User: What surface does this minibinder cover on CcmA, the cytochrome c biogenesis heme-transporting ATPase from unclassified Porticoccaceae?

Target: MLFWHNYCPSFLQEFSLSVTILSLKNLSFNRNEKPVFDPIDLEINEGDLVHIKGANGSGKTTLLRILVGLLQPSSGSIKYQGVDLQACLYDYFSNITYVGHNSAVKNSLTVFENLCWMSGENKLVDSHINTLETFGLLNQKDSLCGELSAGQKRKVALTRILLNDSKIWFLDEPMNALDSQGVSILKKAMEKHKNNQGIVVFASHQDVMEGDVKKILIRNTIH

Starting binder: MKKKKKFIKKEIKELIKELKDKGKEDHDFYKIISILEKILKKNNKKSQRQLIFIIDIVSDHFPE

Co-folded model of the target and the binder:
Amino acid sequence: MLFWHNYCPSFLQEFSLSVTILSLKNLSFNRNEKPVFDPIDLEINEGDLVHIKGANGSGKTTLLRILVGLLQPSSGSIKYQGVDLQACLYDYFSNITYVGHNSAVKNSLTVFENLCWMSGENKLVDSHINTLETFGLLNQKDSLCGELSAGQKRKVALTRILLNDSKIWFLDEPMNALDSQGVSILKKAMEKHKNNQGIVVFASHQDVMEGDVKKILIRNTIH
Amino acid sequence: MKKKKKFIKKEIKELIKELKDKGKEDHDFYKIISILEKILKKNNKKSQRQLIFIIDIVSDHFPE
């Protein structure tokens, strides 16, 4: 009698399909000799939603800056695909998208020109039109970004996530200034990215996503 | 397009100057500067995505 384990090798491969992209080991950061957050141990895998939760003015943005490679941790390590993050920033930067507090939108360019800049395209393509329709900005495509409301600028900044084919999204308070439609659009984009084996790391003071979310609780505020 | 390539090169050079002027011991900007110098040489779609990301994190870190 043959055991059914020997008959189904693809089943064993599926159990090993959890692919770790970022590995955080005893990750710590101090400011003025005080810890900004408790030490973090976490593996971030393909298809993960990671919520950095904490009050406004806590260490959420500091942790994001460490994860994107701008700041070095005080102790511990971050590995990207098994390699120390700081040793592979060149490849890492081609696989991540960041949307921070500031829009980083060029106010002297039109909405459409900003999308061209962010996508690296020289001319209008269907992906620009589709992205603008998704975010409800198509009627503003020829408007200067400097003339937009804060919520409209936030939507323009967030178009990065659809224009760039990045594995990992780092979003700092991404729902700020968004109306209910903008929040719904963003939530759907985050779920779609997760379902396509992408990773979303977002900082928010509130629980805004349902389902299987890995959480990093930031309780130690600076001062 | 020559205009787009010249604009990108100018943006990278200004960013390198800003990072050198604002570089402090608590931020290891020399690795980011080295990456920007590689981007100046290659200037392809991968380089554009890297540049946009670097501009975004630097702008957020050093608000005006």

Reply: It covers a largely hydrophobic patch around the target's Leu70, Tyr90, Phe93 and Tyr98, extending to Trp117 and bordered by Arg65 and Arg160. Binder positions end at 64, so higher numbers are the target's. All structures and outcomes here are computed, not measured.

User: My claim is that K2I with I54L binds better than the starting design, our first reference. Agree or disagree?

Reply: Agree, it is predicted to bind better and becomes the reference. The contacts don't explain why: position 2 has no steady contact either way, and Leu54, in binder helix 3, rests on Phe93 as isoleucine does.

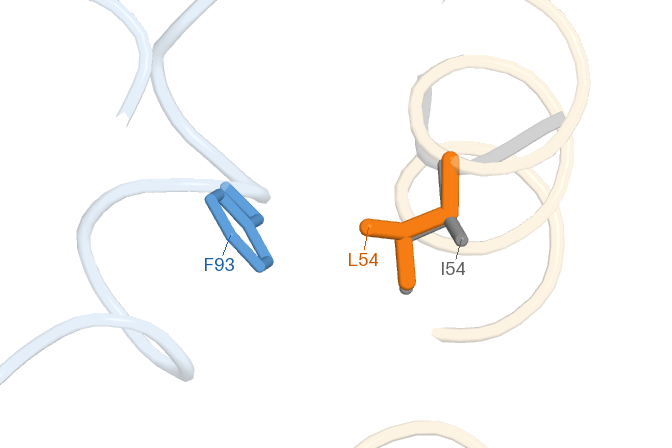
I54L beside Phe93, with the old side chain gray, the new one orange and target residues blue. The close-ups each come from a single predicted structure, whose polar contacts are dashed; the text goes by what most predictions agree on, which may be fewer bonds.

User: Estimate whether K42E, I52A and I57M together improve, impair or maintain binding.

Reply: They likely impair it. Glu42, in a loop, gains a hydrogen bond to Tyr90, and Met57 adds Phe93 to its partners. However, Ala52 keeps Trp117 without reaching Met118, and Phe7 and Phe29 lose packing. No single substitution can be blamed.

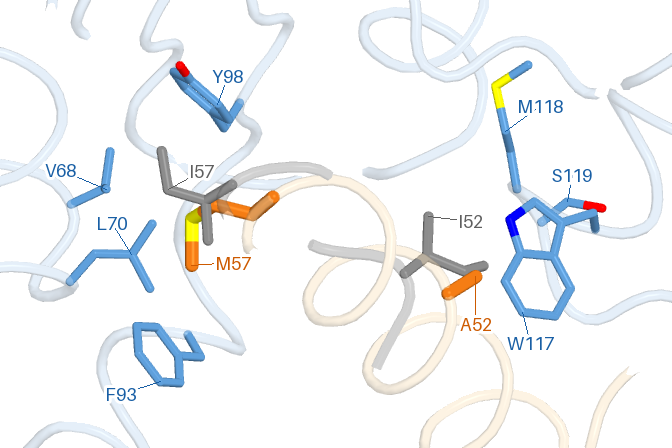
I57M and I52A near Leu70, Tyr98, Trp117 and Met118.

User: Should I prioritize K4E, F7M and I57K?

Reply: No, predicted binding falls sharply. Ile57 packs against Val68, Leu70 and Tyr98, whereas lysine keeps only Tyr98, and its charge probably suits this greasy patch poorly. Met7 trades Lys106 and Trp117 for Leu109, Glu4 only grazes the target, and Asp60 loses its salt bridge to Arg65.

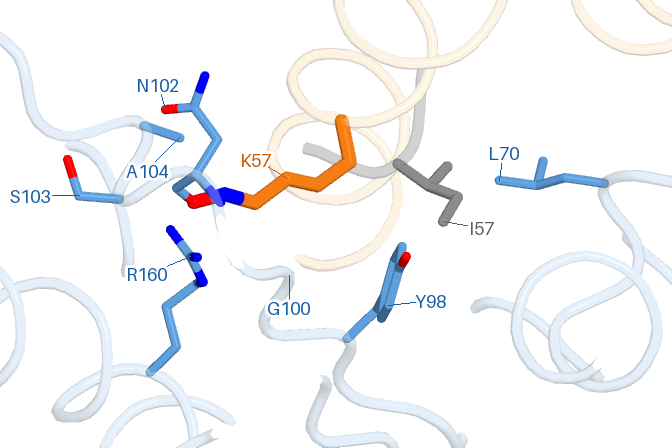
I57K near Leu70 and Tyr98.

User: Evaluate the effect of K45Q and Q50T on affinity.

Reply: Predicted affinity decreases. In helix 3, neutral Gln45 gives up lysine's salt bridge to Glu121. The shorter Thr50 keeps Phe93 but loses Ser94 and Tyr90, including a backbone hydrogen bond to the latter. In this setting, a new bond from Ser47 to Tyr90 apparently cannot compensate.

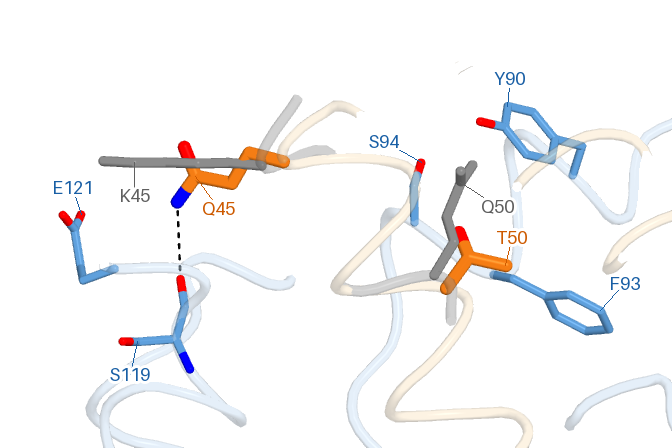
Q50T and K45Q near Tyr90, Phe93, Ser94 and Glu121.

User: Is the candidate with K4I, D28Q and E64D predicted to bind more strongly?

Reply: Yes, it appears to, and it becomes the reference. Ile4, in helix 1, packs on Trp117, where lysine only brushes nearby residues. In helix 2, Asp28 hardly meets the target, but the longer Gln28 hydrogen-bonds to Gln72, Gln86 and the Gly69 backbone. Either could contribute, while position 64 makes no steady contact.

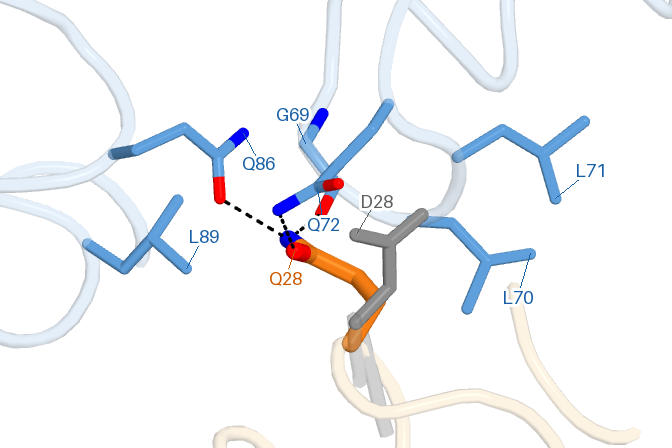
D28Q near Gly69, Gln72 and Gln86.

User: Do I32A, K45Q and K46N push affinity up or down?

Reply: Far down in the prediction, with no reliable placement of the binder. In the reference, Ile32 packs on Leu70 and Phe93, Lys46 pairs with Asp91, and Lys45 has no steady partner. Removing both hydrophobic bulk and a charge pair may be too much.

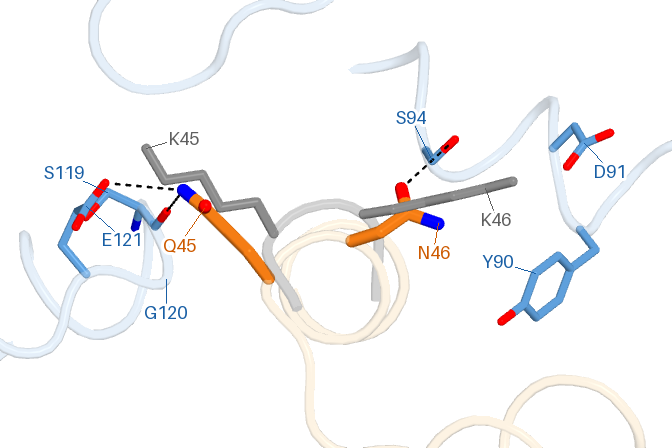
K46N and K45Q near Tyr90, Asp91 and Glu121.

User: I claim E11N, L54Q and I57G make a better binder than the reference. Do you agree?

Reply: I disagree: predicted binding is far worse, and the binding position is uncertain. Asn11 lacks the charge that pairs Glu11 with Lys106, Gln54 brings a polar group to the position facing Phe93, and Gly57 has no side chain to cover Val68, Leu70 and Tyr98. Glycine may also loosen the helix.

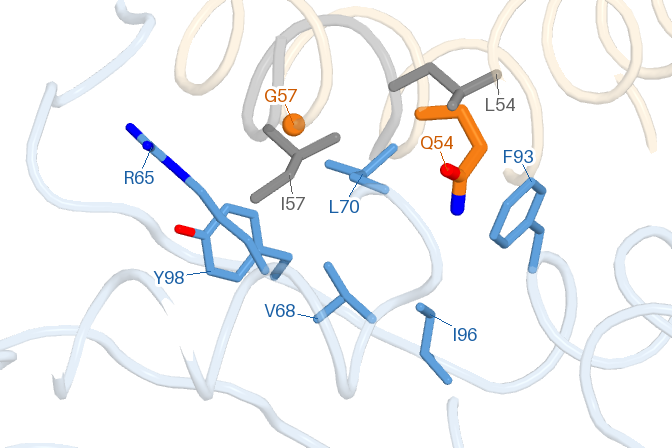
I57G and L54Q near Val68, Leu70, Phe93 and Tyr98.

User: Would K3Q, I35F and I55N improve, impair or maintain binding?

Reply: They likely impair it greatly. Gln3 loses lysine's salt bridge to Glu113. Phe35 keeps Tyr90 and Phe93 but loses Leu89, and nearby Gln28 loses its bonds to Gly69 and Gln72, so the ring may displace helix 2. Asn55 still touches Trp117 and gains a hydrogen bond to Lys106.

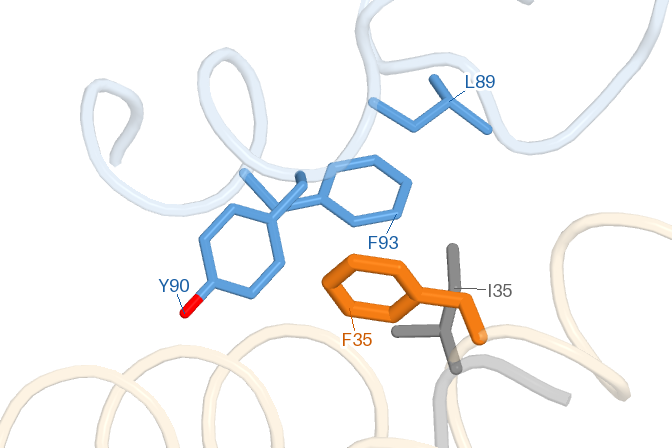
I35F near Leu89, Tyr90 and Phe93.

User: Is a candidate with I52A, F53M and D60E worth prioritizing?

Reply: No, predicted binding falls. Phe53 nestles among Val68, Phe93, Ile96 and Tyr98, while methionine reaches only Ile96 and Thr97. Glu60 keeps aspartate's charge but loses Arg65 and Tyr98, suggesting that length matters there. Ala52 again touches only Trp117.

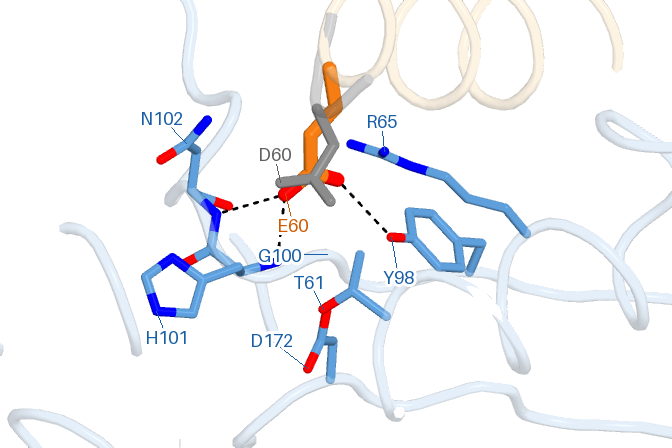
D60E near Arg65, Tyr98, His101 and Asn102.

User: How do I4D, L54F and I57Y affect affinity?

Reply: Predicted affinity decreases steeply. Asp4 loses isoleucine's packing on Trp117. Phe54 adds Leu70 to its Phe93 contact, but Tyr57 loses Val68, and Gln28 leaves Gln72. Two added rings may crowd this patch, though their effect is inseparable from that of Asp4.

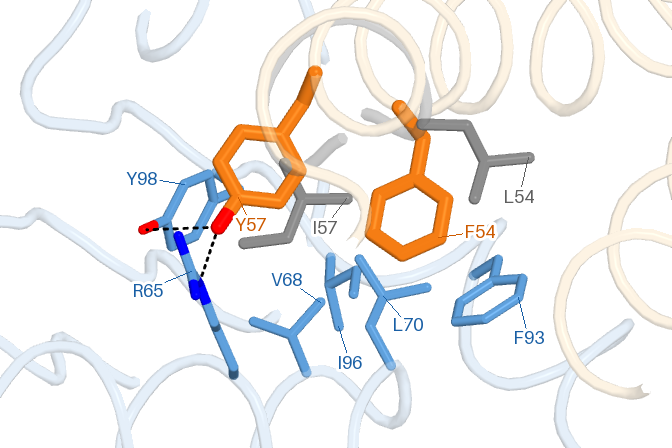
I57Y and L54F near Val68, Leu70, Phe93 and Tyr98.

User: Are Q28M, I35W and L54W predicted to strengthen binding?

Reply: No, binding appears far weaker, and no convincing complex emerges. Methionine cannot reproduce Gln28's hydrogen bonds. Ile35 and Leu54 both rest on Phe93 in the reference, so tryptophans at both positions plausibly compete for space.

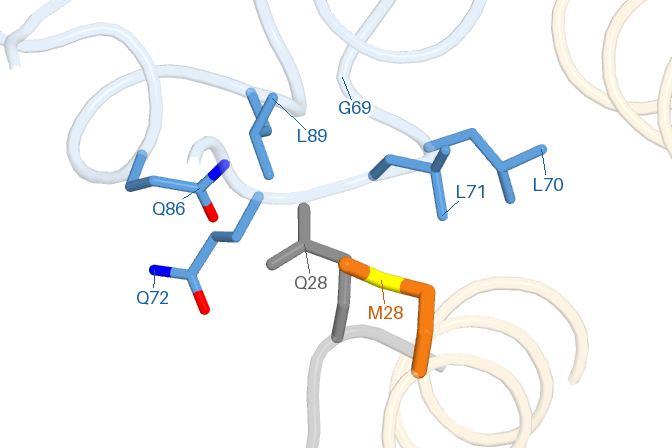
Q28M near Gly69, Gln72 and Gln86.

User: Which way do R49K, F53L and I55L push affinity?

Reply: Down, according to the prediction. Lys49 keeps Asn164 but loses arginine's hydrogen bond to the Ser94 backbone. Leu53 exchanges Val68 for Thr97, as methionine does, hinting that the ring fills this hollow better. Leu55 preserves the packing on Trp117.

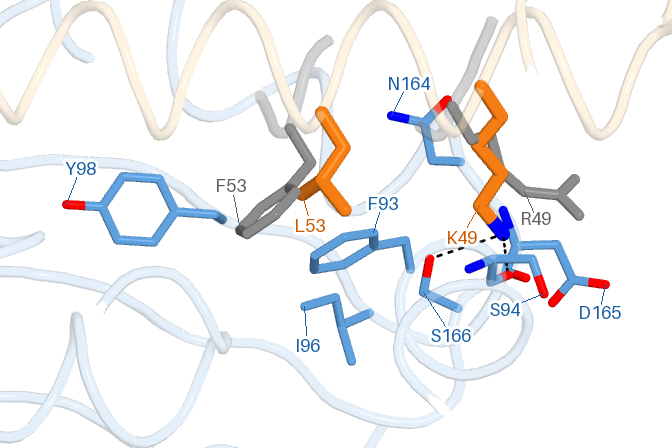
F53L and R49K near Phe93, Ser94, Tyr98 and Asn164.

User: The Q48M, D56Y candidate beats the reference. Agree or disagree?

Reply: Disagree; predicted binding is about equal, so the reference stays. Met48 loses glutamine's hydrogen bond to the Trp117 backbone. Tyr56 replaces a salt bridge to Arg160 with packing on Arg160 and Met118. The added nonpolar contact may offset the polar losses.

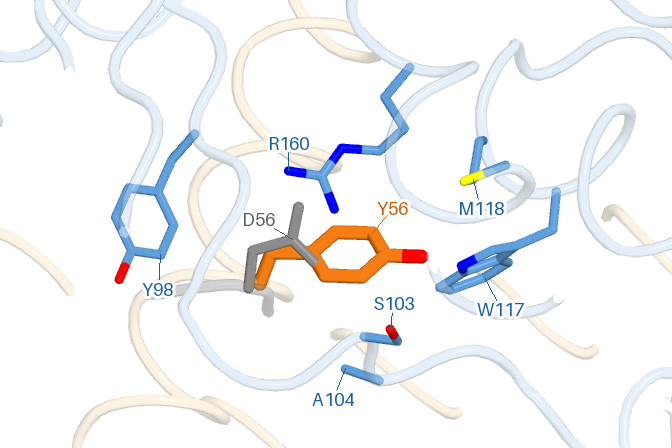
D56Y near Ala104, Met118 and Arg160.

User: What is your estimate for M1Q with D60I?

Reply: They likely impair binding severely. Asp60 forms a salt bridge with Arg65 and hydrogen-bonds to Tyr98 and the His101 and Asn102 backbones. Ile60 retains only packing on Tyr98, probably leaving those polar groups poorly matched. Gln1 also loses methionine's contact with Phe112.

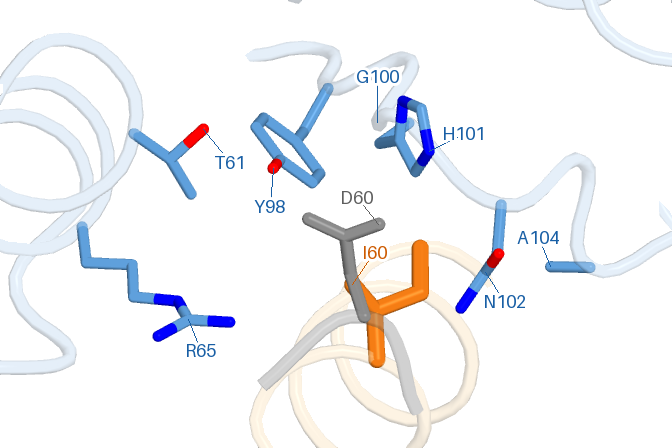
D60I near Arg65, Tyr98, His101 and Asn102.

User: Should I prioritize K45Q, Q50T and I52A?

Reply: Yes, predicted binding rises, making this the reference. Gln45 hydrogen-bonds to the Ser119 backbone, where lysine has no steady contact, and Gln48 gains bonds to Asn122 and the Cys116 backbone. Thr50 loses its backbone bond to Tyr90 but still packs there, Ala52 gives up Met118, and the salt bridges of Lys46 and Asp60 disappear.

All three substitutions also occur in weaker candidates. Perhaps the smaller side chains together let helix 3 settle differently, but the background has also changed since K45Q and Q50T were first paired, so Ala52 cannot take sole credit.

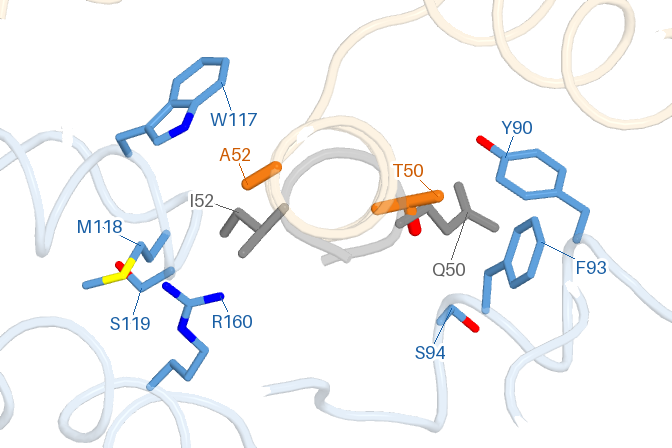
Q50T and I52A near Tyr90, Phe93, Trp117 and Met118.

User: Which design is best overall, and what does this target want?

Reply: That last candidate, carrying K2I, K4I, D28Q, K45Q, Q50T, I52A, I54L and E64D. It has a confidently modelled interface and is predicted to bind far better than the start.

Final binder: MIKIKKFIKKEIKELIKELKDKGKEDHQFYKIISILEKILKKNNQKSQRTLAFLIDIVSDHFPD

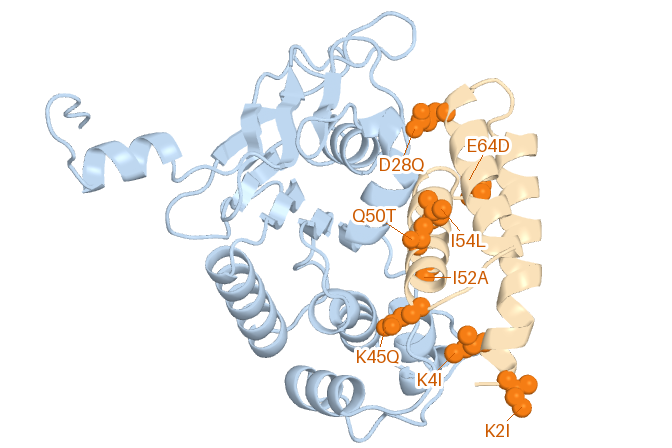
The whole final complex, with the target pale blue, the binder pale orange and side chains that differ from the start as orange spheres.

Because substitutions come in groups, the preferences at individual positions are inferences. The predictions favor medium aliphatic side chains at binder positions 32, 35, 54 and 57, with phenylalanine at 53, covering the patch around Leu70, Phe93 and Tyr98. Isoleucines at 4 and 55 suit Trp117.

Around that core, they favor glutamine at 28 for the Gly69 loop and Gln86, and aspartate at 60 for Arg65, Tyr98 and Asn102. Gln45, Thr50 and Ala52 are favored as a set in this background, while 48 and 56 seem tolerant of a joint change.

They disfavor bulky rings at 35, 54 and 57, polar or very small replacements in the hydrophobic core, an acid at 4, and a longer or nonpolar side chain at 60.